Scientist: A leucine sits in a helix near the end of our target, the arsenical resistance repressor ArsD from a Bacteroidota bacterium, and a nanobody lies against it.

The target sequence is MKLELFEPSLCCDSGVCGPEPDKVLIDLQNTIQLLKKAGVETKRYAINQAPLVFVQNVVVRDFIKANGPGKLPLAVLDNKIIKTGDYPTVDELKALIPELNE

The starting nanobody is DVQLQASGGGSVQAGGSLRLSCVASQNISDFKSMGWYRQVPGSQRERVALIWKEVILYAGSVEGRFTISRDNAKNSIYLQMNNLKPEDSAVYYCRAVGSSSYWGQGTQVTVSS

Predicted starting complex, target first:
């Protein structure tokens, strides 16, 4: 099981940068740790850091062609888009991966 | 008190089909997600299929052969299993996720070569 996040341009690998980091990206770091503990492989791709992955992934490429990059981030679980325009919450991930509650 | 009743298991030859049913004791629209799991003796239960909102996920080994569906009026989910293989032989369990996880009793599926 693999969660892939296709993200807008980020200031660093985590997007948690400078003196006033985005709380959503801080919460994402905590969520990724929960996923790792449950054995869920997690990959993050920022469009400014890994642009080739966005065109090589058919699902992501087709989405961006239809909607533009302004609808990032995309959350992709096992090649299915589960959320667009925002990161999935912990509660949404727990409903999709009930093993996270165990 | 949530109860889930799974049925529809049986014996079939490889290449055959079976349809599993799971009936809940309350409205299935109240659950966050529902799905099917399977277990062979000595192994952990593995997820086969899951429905969350409009998203459906399958295990890679069953994608293209199995179809999960939901009927809110009958408080039921189903698993249509086509092109069955001997490795699909297992006890199949339905699961509902709400405030906690609820499990049905298993139904045995046996696929002979």
């Amino acid at each position: 099981m693999k969660l892939e996040l296709f993200e807008p341009s980020l200031c660093c690998d985590s997007g948690v940068c400078g003196p006033e980091p985005d709380k959503v990206l801080i919460d994402l770091q905590n969520t990724i740790q929960l996923l790792k503990k449950a054995g869920v492989e997690t990959k993050r791709y920022a469009i400014n850091q890994a642009p080739l992955v966005f065109v090589q992934n058919v699902v992501v490429r087709d989405f961006i062609k239809a909607n533009g990059p302004g609808k990032l981030p995309l959350a992709v679980l096992d090649n299915k888009i589960i959320k667009t325009g925002d990161y999935p919450t912990v509660d949404e991930l727990k409903a999709l991966i009930p093993e996270l509650n165990e | 008190d949530v109860q889930l009743q799974a049925s529809g298991g049986g014996s079939v030859q490889a290449g055959g089909s079976l349809r599993l049913s799971c009936v809940a004791s309350q409205n299935i629209s109240d659950f966050k997600s529902m799905g099917w799991y399977r277990q062979v003796p000595g192994s952990q239960r593995e997820r086969v299929a899951l429905i969350w909102k409009e998203v459906i996920l399958y295990a890679g080994s069953v994608e293209g052969r199995f179809t999960i569906s939901r009927d809110n009026a009958k408080n039921s989910i189903y698993l249509q299993m086509n092109n069955l293989k001997p490795e699909d032989s297992a006890v199949y369990y339905c699961r509902a996720v709400g405030s906690s996880s609820y499990w049905g009793q298993g139904t045995q599926v046996t696929v002979s070569s």

What surrounds that leucine?

Colleague: Target L96 shares its helical surface with E92, A95 and P98, beside a strand carrying K80 and I82. Numbering is sequential along each chain, with no antibody scheme. Every structure and binding outcome here is computed rather than measured.

Scientist: Should I expect S101L, in the nanobody's CDR3, to boost binding?

Colleague: No, expect a steep decline. The serine has no steady target contact, yet with leucine the complex cannot be modelled confidently. The contacts don't explain why.

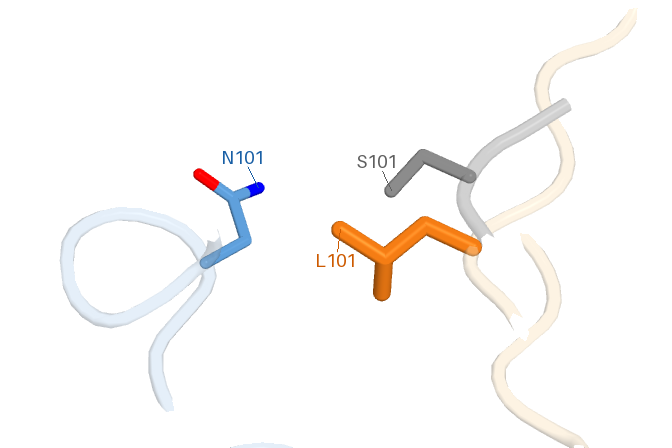
S101L near target N101, with the old side chain gray, the new one orange and target residues blue. In every panel, a dashed line is a polar contact in that particular model; the text counts only contacts that most of the models share.

Scientist: Is the V55E variant, in CDR2, likely to gain or lose affinity?

Colleague: Likely to lose a great deal. Valine rests on target I82, while glutamate yields no reliable pose. A charge is probably unwelcome against that hydrocarbon side chain.

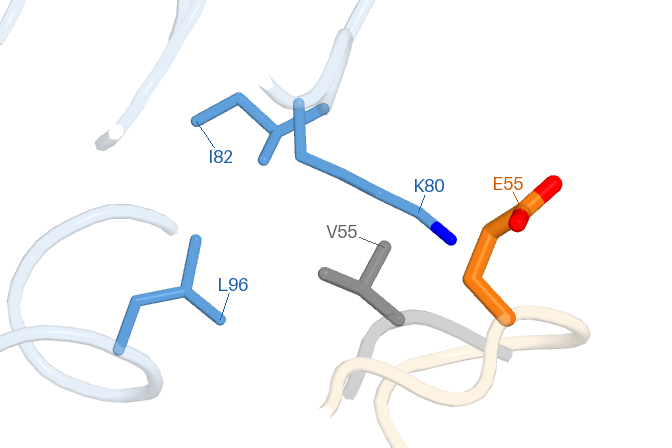
V55E with target K80, I82 and L96.

Scientist: What do L50V, I56L and L57G together mean for target engagement?

Colleague: Probably weaker engagement, and the pose becomes uncertain. In the parent sequence, L50 covers target L96 and P98, I56 grazes target K80, and L57 leans on it. Shortening two CDR2 side chains may remove packing, but the mutations can't be separated.

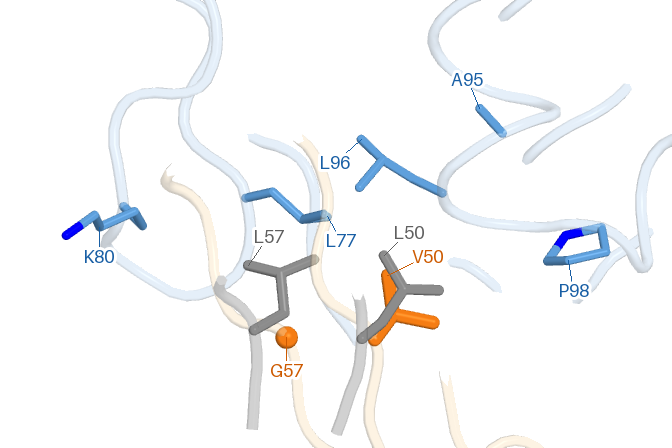
L50V and L57G with target K80, L96 and P98.

Scientist: Judge the variant with W52F, L57F and R95F: does binding drop?

Colleague: No, predicted binding climbs. F52 keeps tryptophan's contacts with target E92, A95 and L96. Where leucine reached only target K80, F57 also meets L77, I82 and L96, plausibly filling a hydrophobic patch. In CDR3, F95 stays on target P98 but gives up arginine's salt bridges to E99 and E102. The credit belongs to the trio, and this becomes the parent sequence.

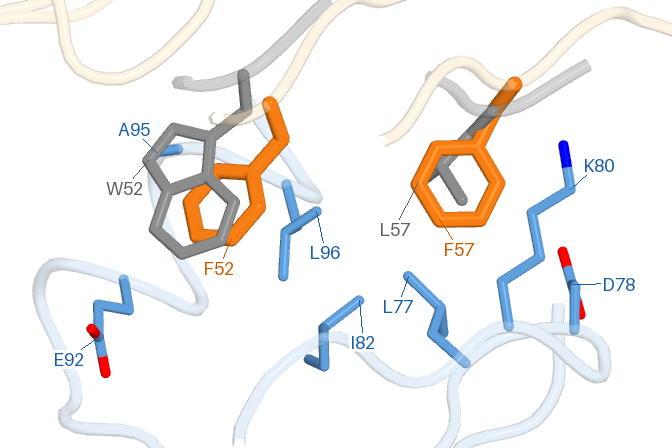
W52F and L57F with target L77, K80, I82, E92, A95 and L96.

Scientist: Is binding preserved with L50I?

Colleague: Yes, it's predicted to be essentially preserved. Leucine presses on target L96, whereas isoleucine only brushes L96 and M1. Nanobody F57 loses some packing while CDR3 gains contacts with target P98 and N101, which may compensate. L50 stays.

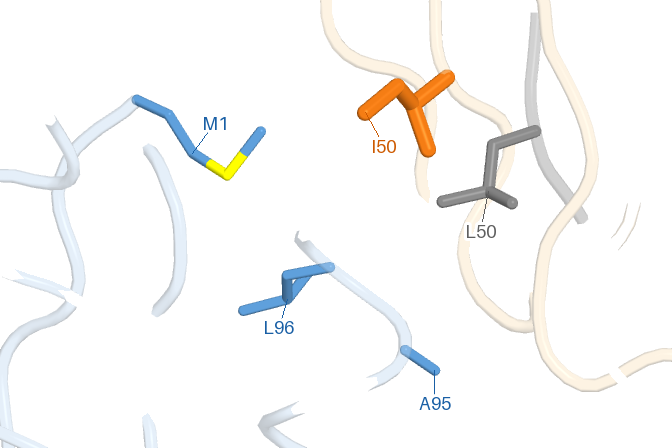
L50I with target M1, A95 and L96.

Scientist: Should I expect K32L, in CDR1, to boost binding?

Colleague: Yes, a boost is likely. Lysine touches only target A95, while leucine also lies against D91 and E92. Those are acids, but lysine forms no salt bridge with them, and leucine can plausibly pack on their carbon portions. K32L joins the parent sequence.

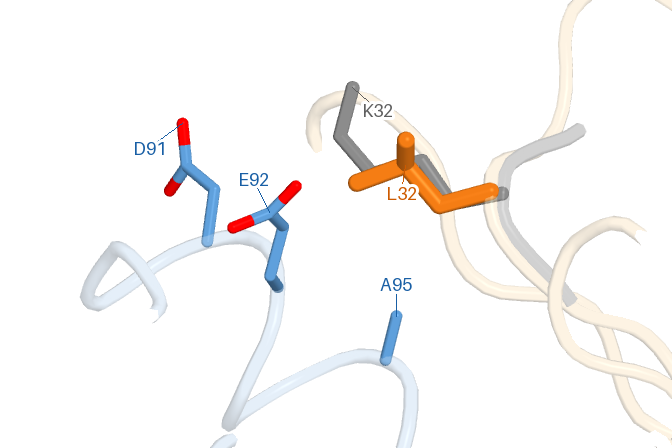
K32L with target D91, E92 and A95.

Scientist: Assess F57Y: a gain or a loss of affinity?

Colleague: Likely a large loss. Phenylalanine nestles among target L77, K80, I82 and L96, and tyrosine gives no dependable pose. Its added hydroxyl may be hard to accommodate in that mostly oily patch.

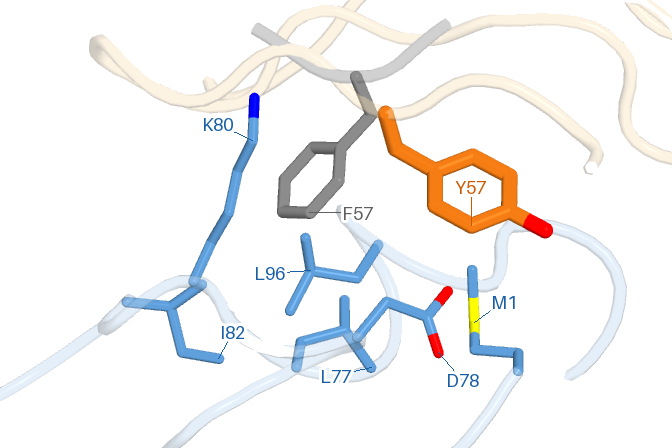
F57Y with target L77, K80, I82 and L96.

Scientist: Predict the consequence of combining L32K, F52Y and K53N.

Colleague: Probably weaker engagement. Position 32 again touches only target A95. Tyrosine keeps target A95 and L96 but loses I82 and E92, both of which F52 now reaches. Asparagine forfeits the salt bridge from nanobody K53 to target E92. All three lose hold of that glutamate, so none can be singled out.

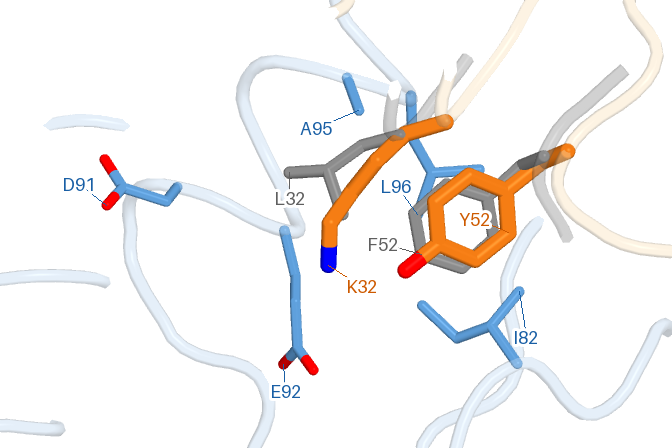
F52Y and L32K with target I82, D91, E92, A95 and L96.

Scientist: Does binding drop with F52R?

Colleague: Yes, it's expected to drop. Arginine retains target A95 and L96 but lets go of I82 and E92, and nanobody K53 loses its salt bridge. A flexible, charged chain seems a poor substitute for the ring, even near an acid.

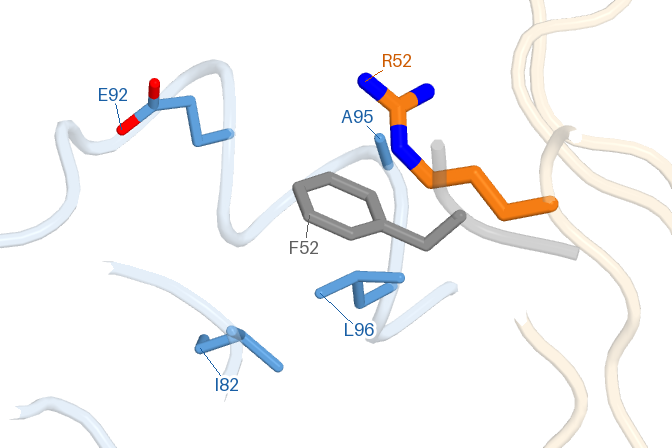
F52R with target I82, E92, A95 and L96.

Scientist: Is binding preserved in the variant with F52L, F57I and V97E?

Colleague: No, it's predicted to be greatly reduced, with no trustworthy pose. Both rings over target I82 and L96 go, and a charge replaces the CDR3 valine on target A95. Any of these could contribute.

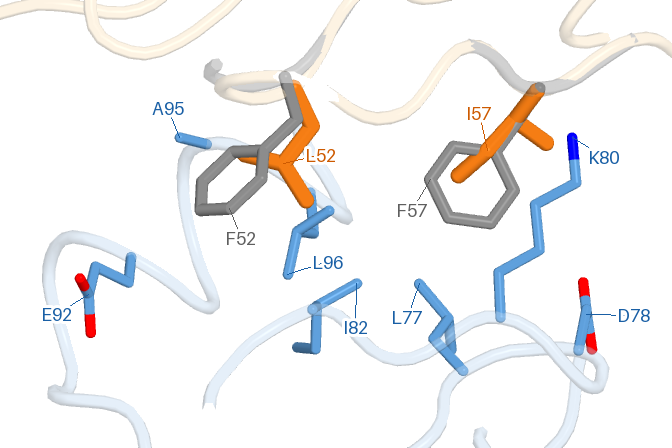
F57I and F52L laid onto the parent's pose, with target L77, I82, A95 and L96.

Scientist: Should I expect a boost from V97W?

Colleague: Yes, a large boost is likely. Valine meets only target A95, while tryptophan spans K94, A95 and N101. Its broad ring presumably covers helix surface that valine can't reach. Framework R47 also gains a salt bridge to target D78. V97W enters the parent sequence.

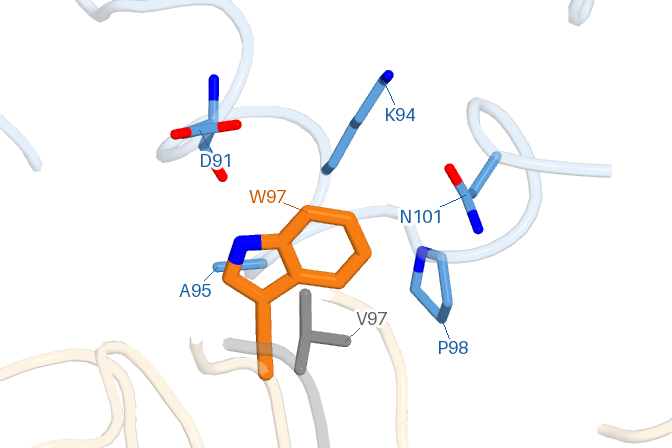
V97W with target K94, A95 and N101.

Scientist: Is V55Y likely to gain or lose affinity?

Colleague: Likely to lose heavily. Valine now sits on target K80. Tyrosine instead lies on target I81 and I82 and hydrogen-bonds to the I81 backbone, but nanobody F57 loses target I82 and L32 loses target D91. The bulkier residue may disturb packing worth more than it adds.

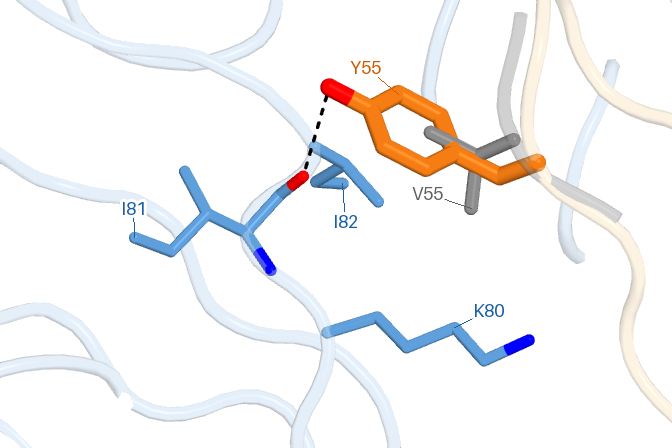
V55Y with target K80, I81 and I82.

Scientist: What would L32Y, I56T and F95L do to engagement?

Colleague: Probably weaken it greatly. Y32 keeps leucine's partners, and T56 turns a glancing contact with target K80 into a hydrogen bond through its backbone. But L95 leaves target P98, nanobody F52 and W97 shed contacts, and the R47 salt bridge goes. Losing the ring against proline may matter, though this variant doesn't isolate it.

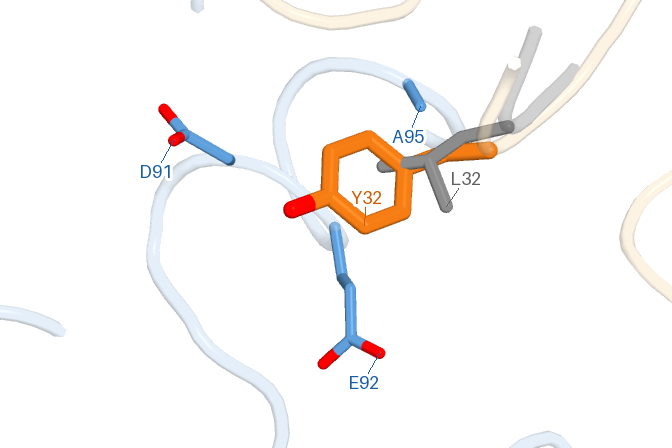
L32Y with target D91, E92 and A95.

Scientist: Judge K53I: does binding drop?

Colleague: Yes, predicted binding drops sharply, and no convincing pose emerges. Isoleucine can't replace this CDR2 lysine's salt bridge to target E92, which suggests the charge pairing matters.

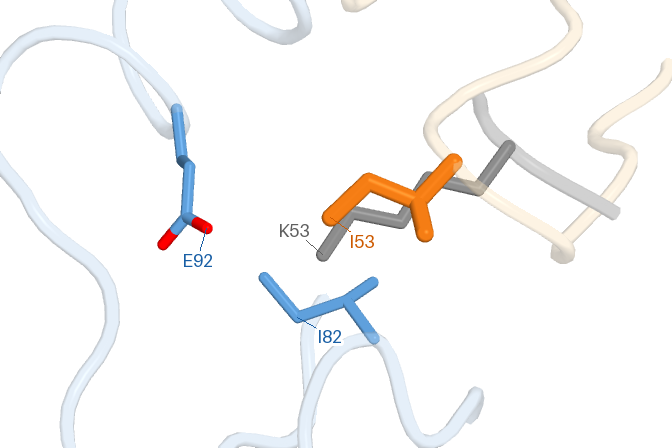
K53I with target I82 and E92.

Scientist: Is binding preserved with F52N?

Colleague: No, it's expected to be much reduced, and the placement becomes unreliable. A small, polar asparagine probably can't cover target I82, E92, A95 and L96 as phenylalanine does.

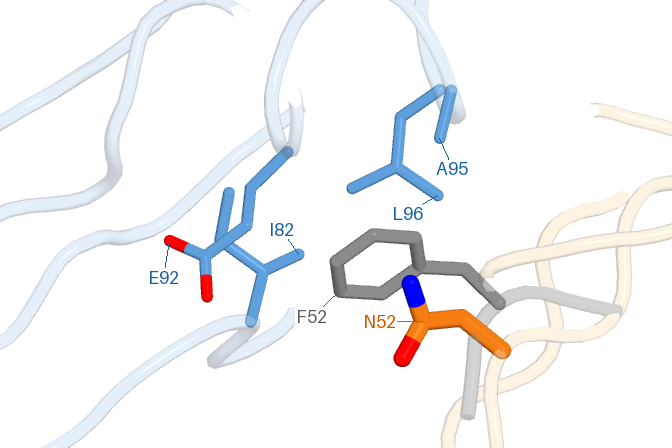
F52N with target I82, E92, A95 and L96.

Scientist: With W97 in the parent sequence, should I expect F57Y to boost binding?

Colleague: No, expect a steep decline again. There is a pose this time, but tyrosine only skims target D78 and K80, abandoning phenylalanine's contacts with L77, I82 and L96. Nanobody R47 also loses its salt bridge. That fits the idea that the patch resists a hydroxyl.

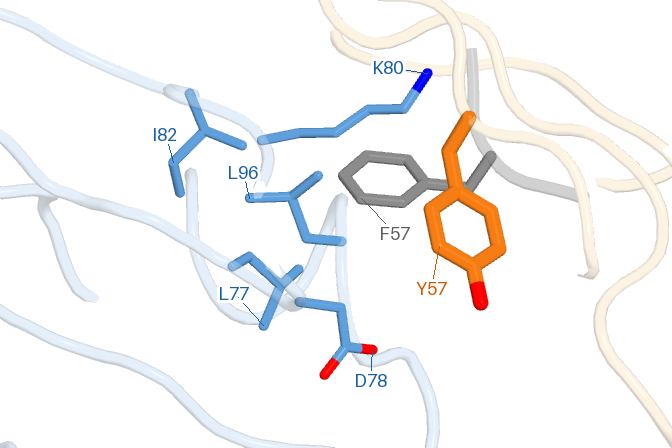
F57Y with target L77, D78, K80, I82 and L96.

Scientist: Assess I56P for a gain or loss of affinity.

Colleague: Likely a large loss. Isoleucine hardly meets target K80, while proline's backbone hydrogen-bonds to it, but the bridge from nanobody R47 to target D78 disappears. Proline may distort CDR2, though the contacts don't readily explain so big a fall.

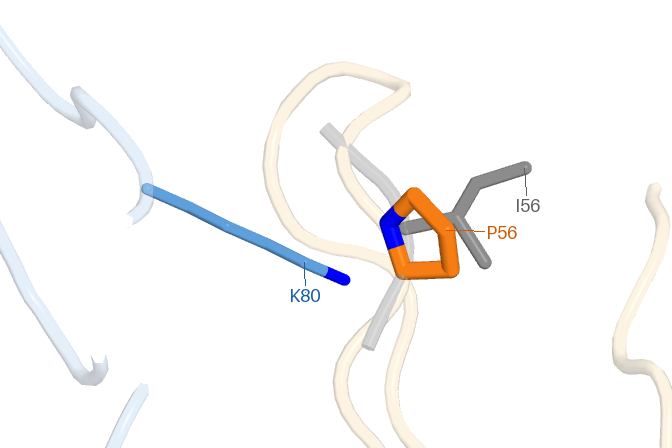
I56P with target K80.

Scientist: Predict the consequence of S33N, F52T and L or F at position 57, here F57L.

Colleague: Probably much weaker engagement, without a credible pose. In the parent sequence, CDR1's S33 sits against target A95 and hydrogen-bonds to its backbone. This variant enlarges that serine and removes both CDR2 rings, so the cause can't be pinned down.

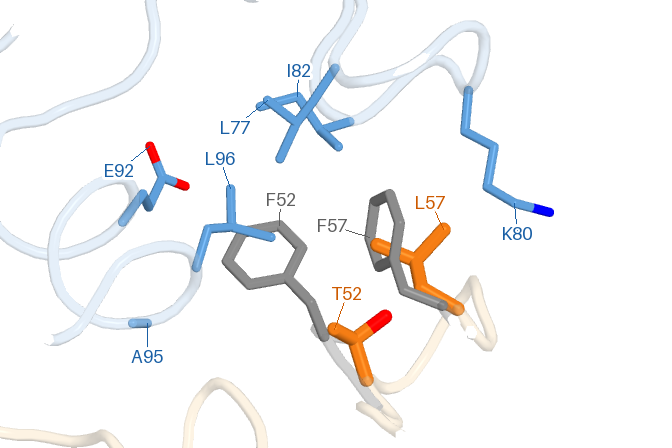
F52T and F57L laid onto the parent's pose, with target L77, I82, A95 and L96.

Scientist: Which design comes out best overall?

Colleague: The one carrying K32L, W52F, L57F, R95F and V97W. It has a confidently modelled interface and is predicted to bind far better than the start.

Its sequence is DVQLQASGGGSVQAGGSLRLSCVASQNISDFLSMGWYRQVPGSQRERVALIFKEVIFYAGSVEGRFTISRDNAKNSIYLQMNNLKPEDSAVYYCFAWGSSSYWGQGTQVTVSS

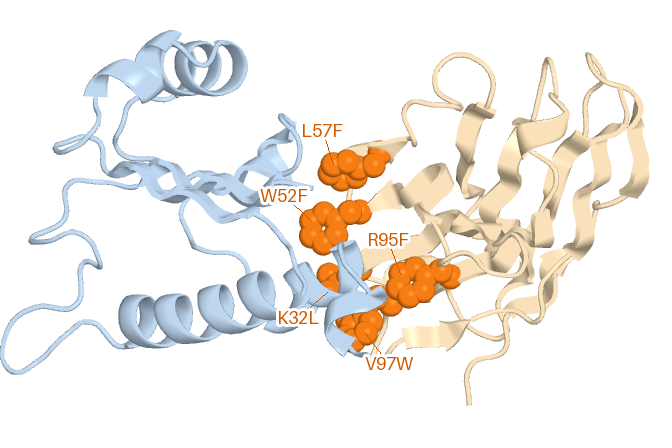
The final complex, with the target pale blue, the nanobody pale orange and side chains that differ from the start as orange spheres.

Scientist: So what does this target want from a binder?

Colleague: The predictions favor broad hydrophobic coverage with salt bridges alongside. Nanobody F52 and F57 cover target I82 and L96, supported by leucine or isoleucine at 50. Along the helix, they favor leucine at 32 and tryptophan at 97, both reaching beyond target A95. Nanobody S33 bonds to that alanine's backbone, and F95 joins framework Y37 and W103 around target P98, though their separate contributions are untested. Nanobody K53 pairs with target E92, and R47 with target D78.

The predictions argue against arginine or asparagine at nanobody position 52, tyrosine at 57, charge or bulk at 55, proline at 56, leucine at 101 and removing the charge at 53. They also give no reason to trade established packing or a salt bridge for a new hydrogen bond.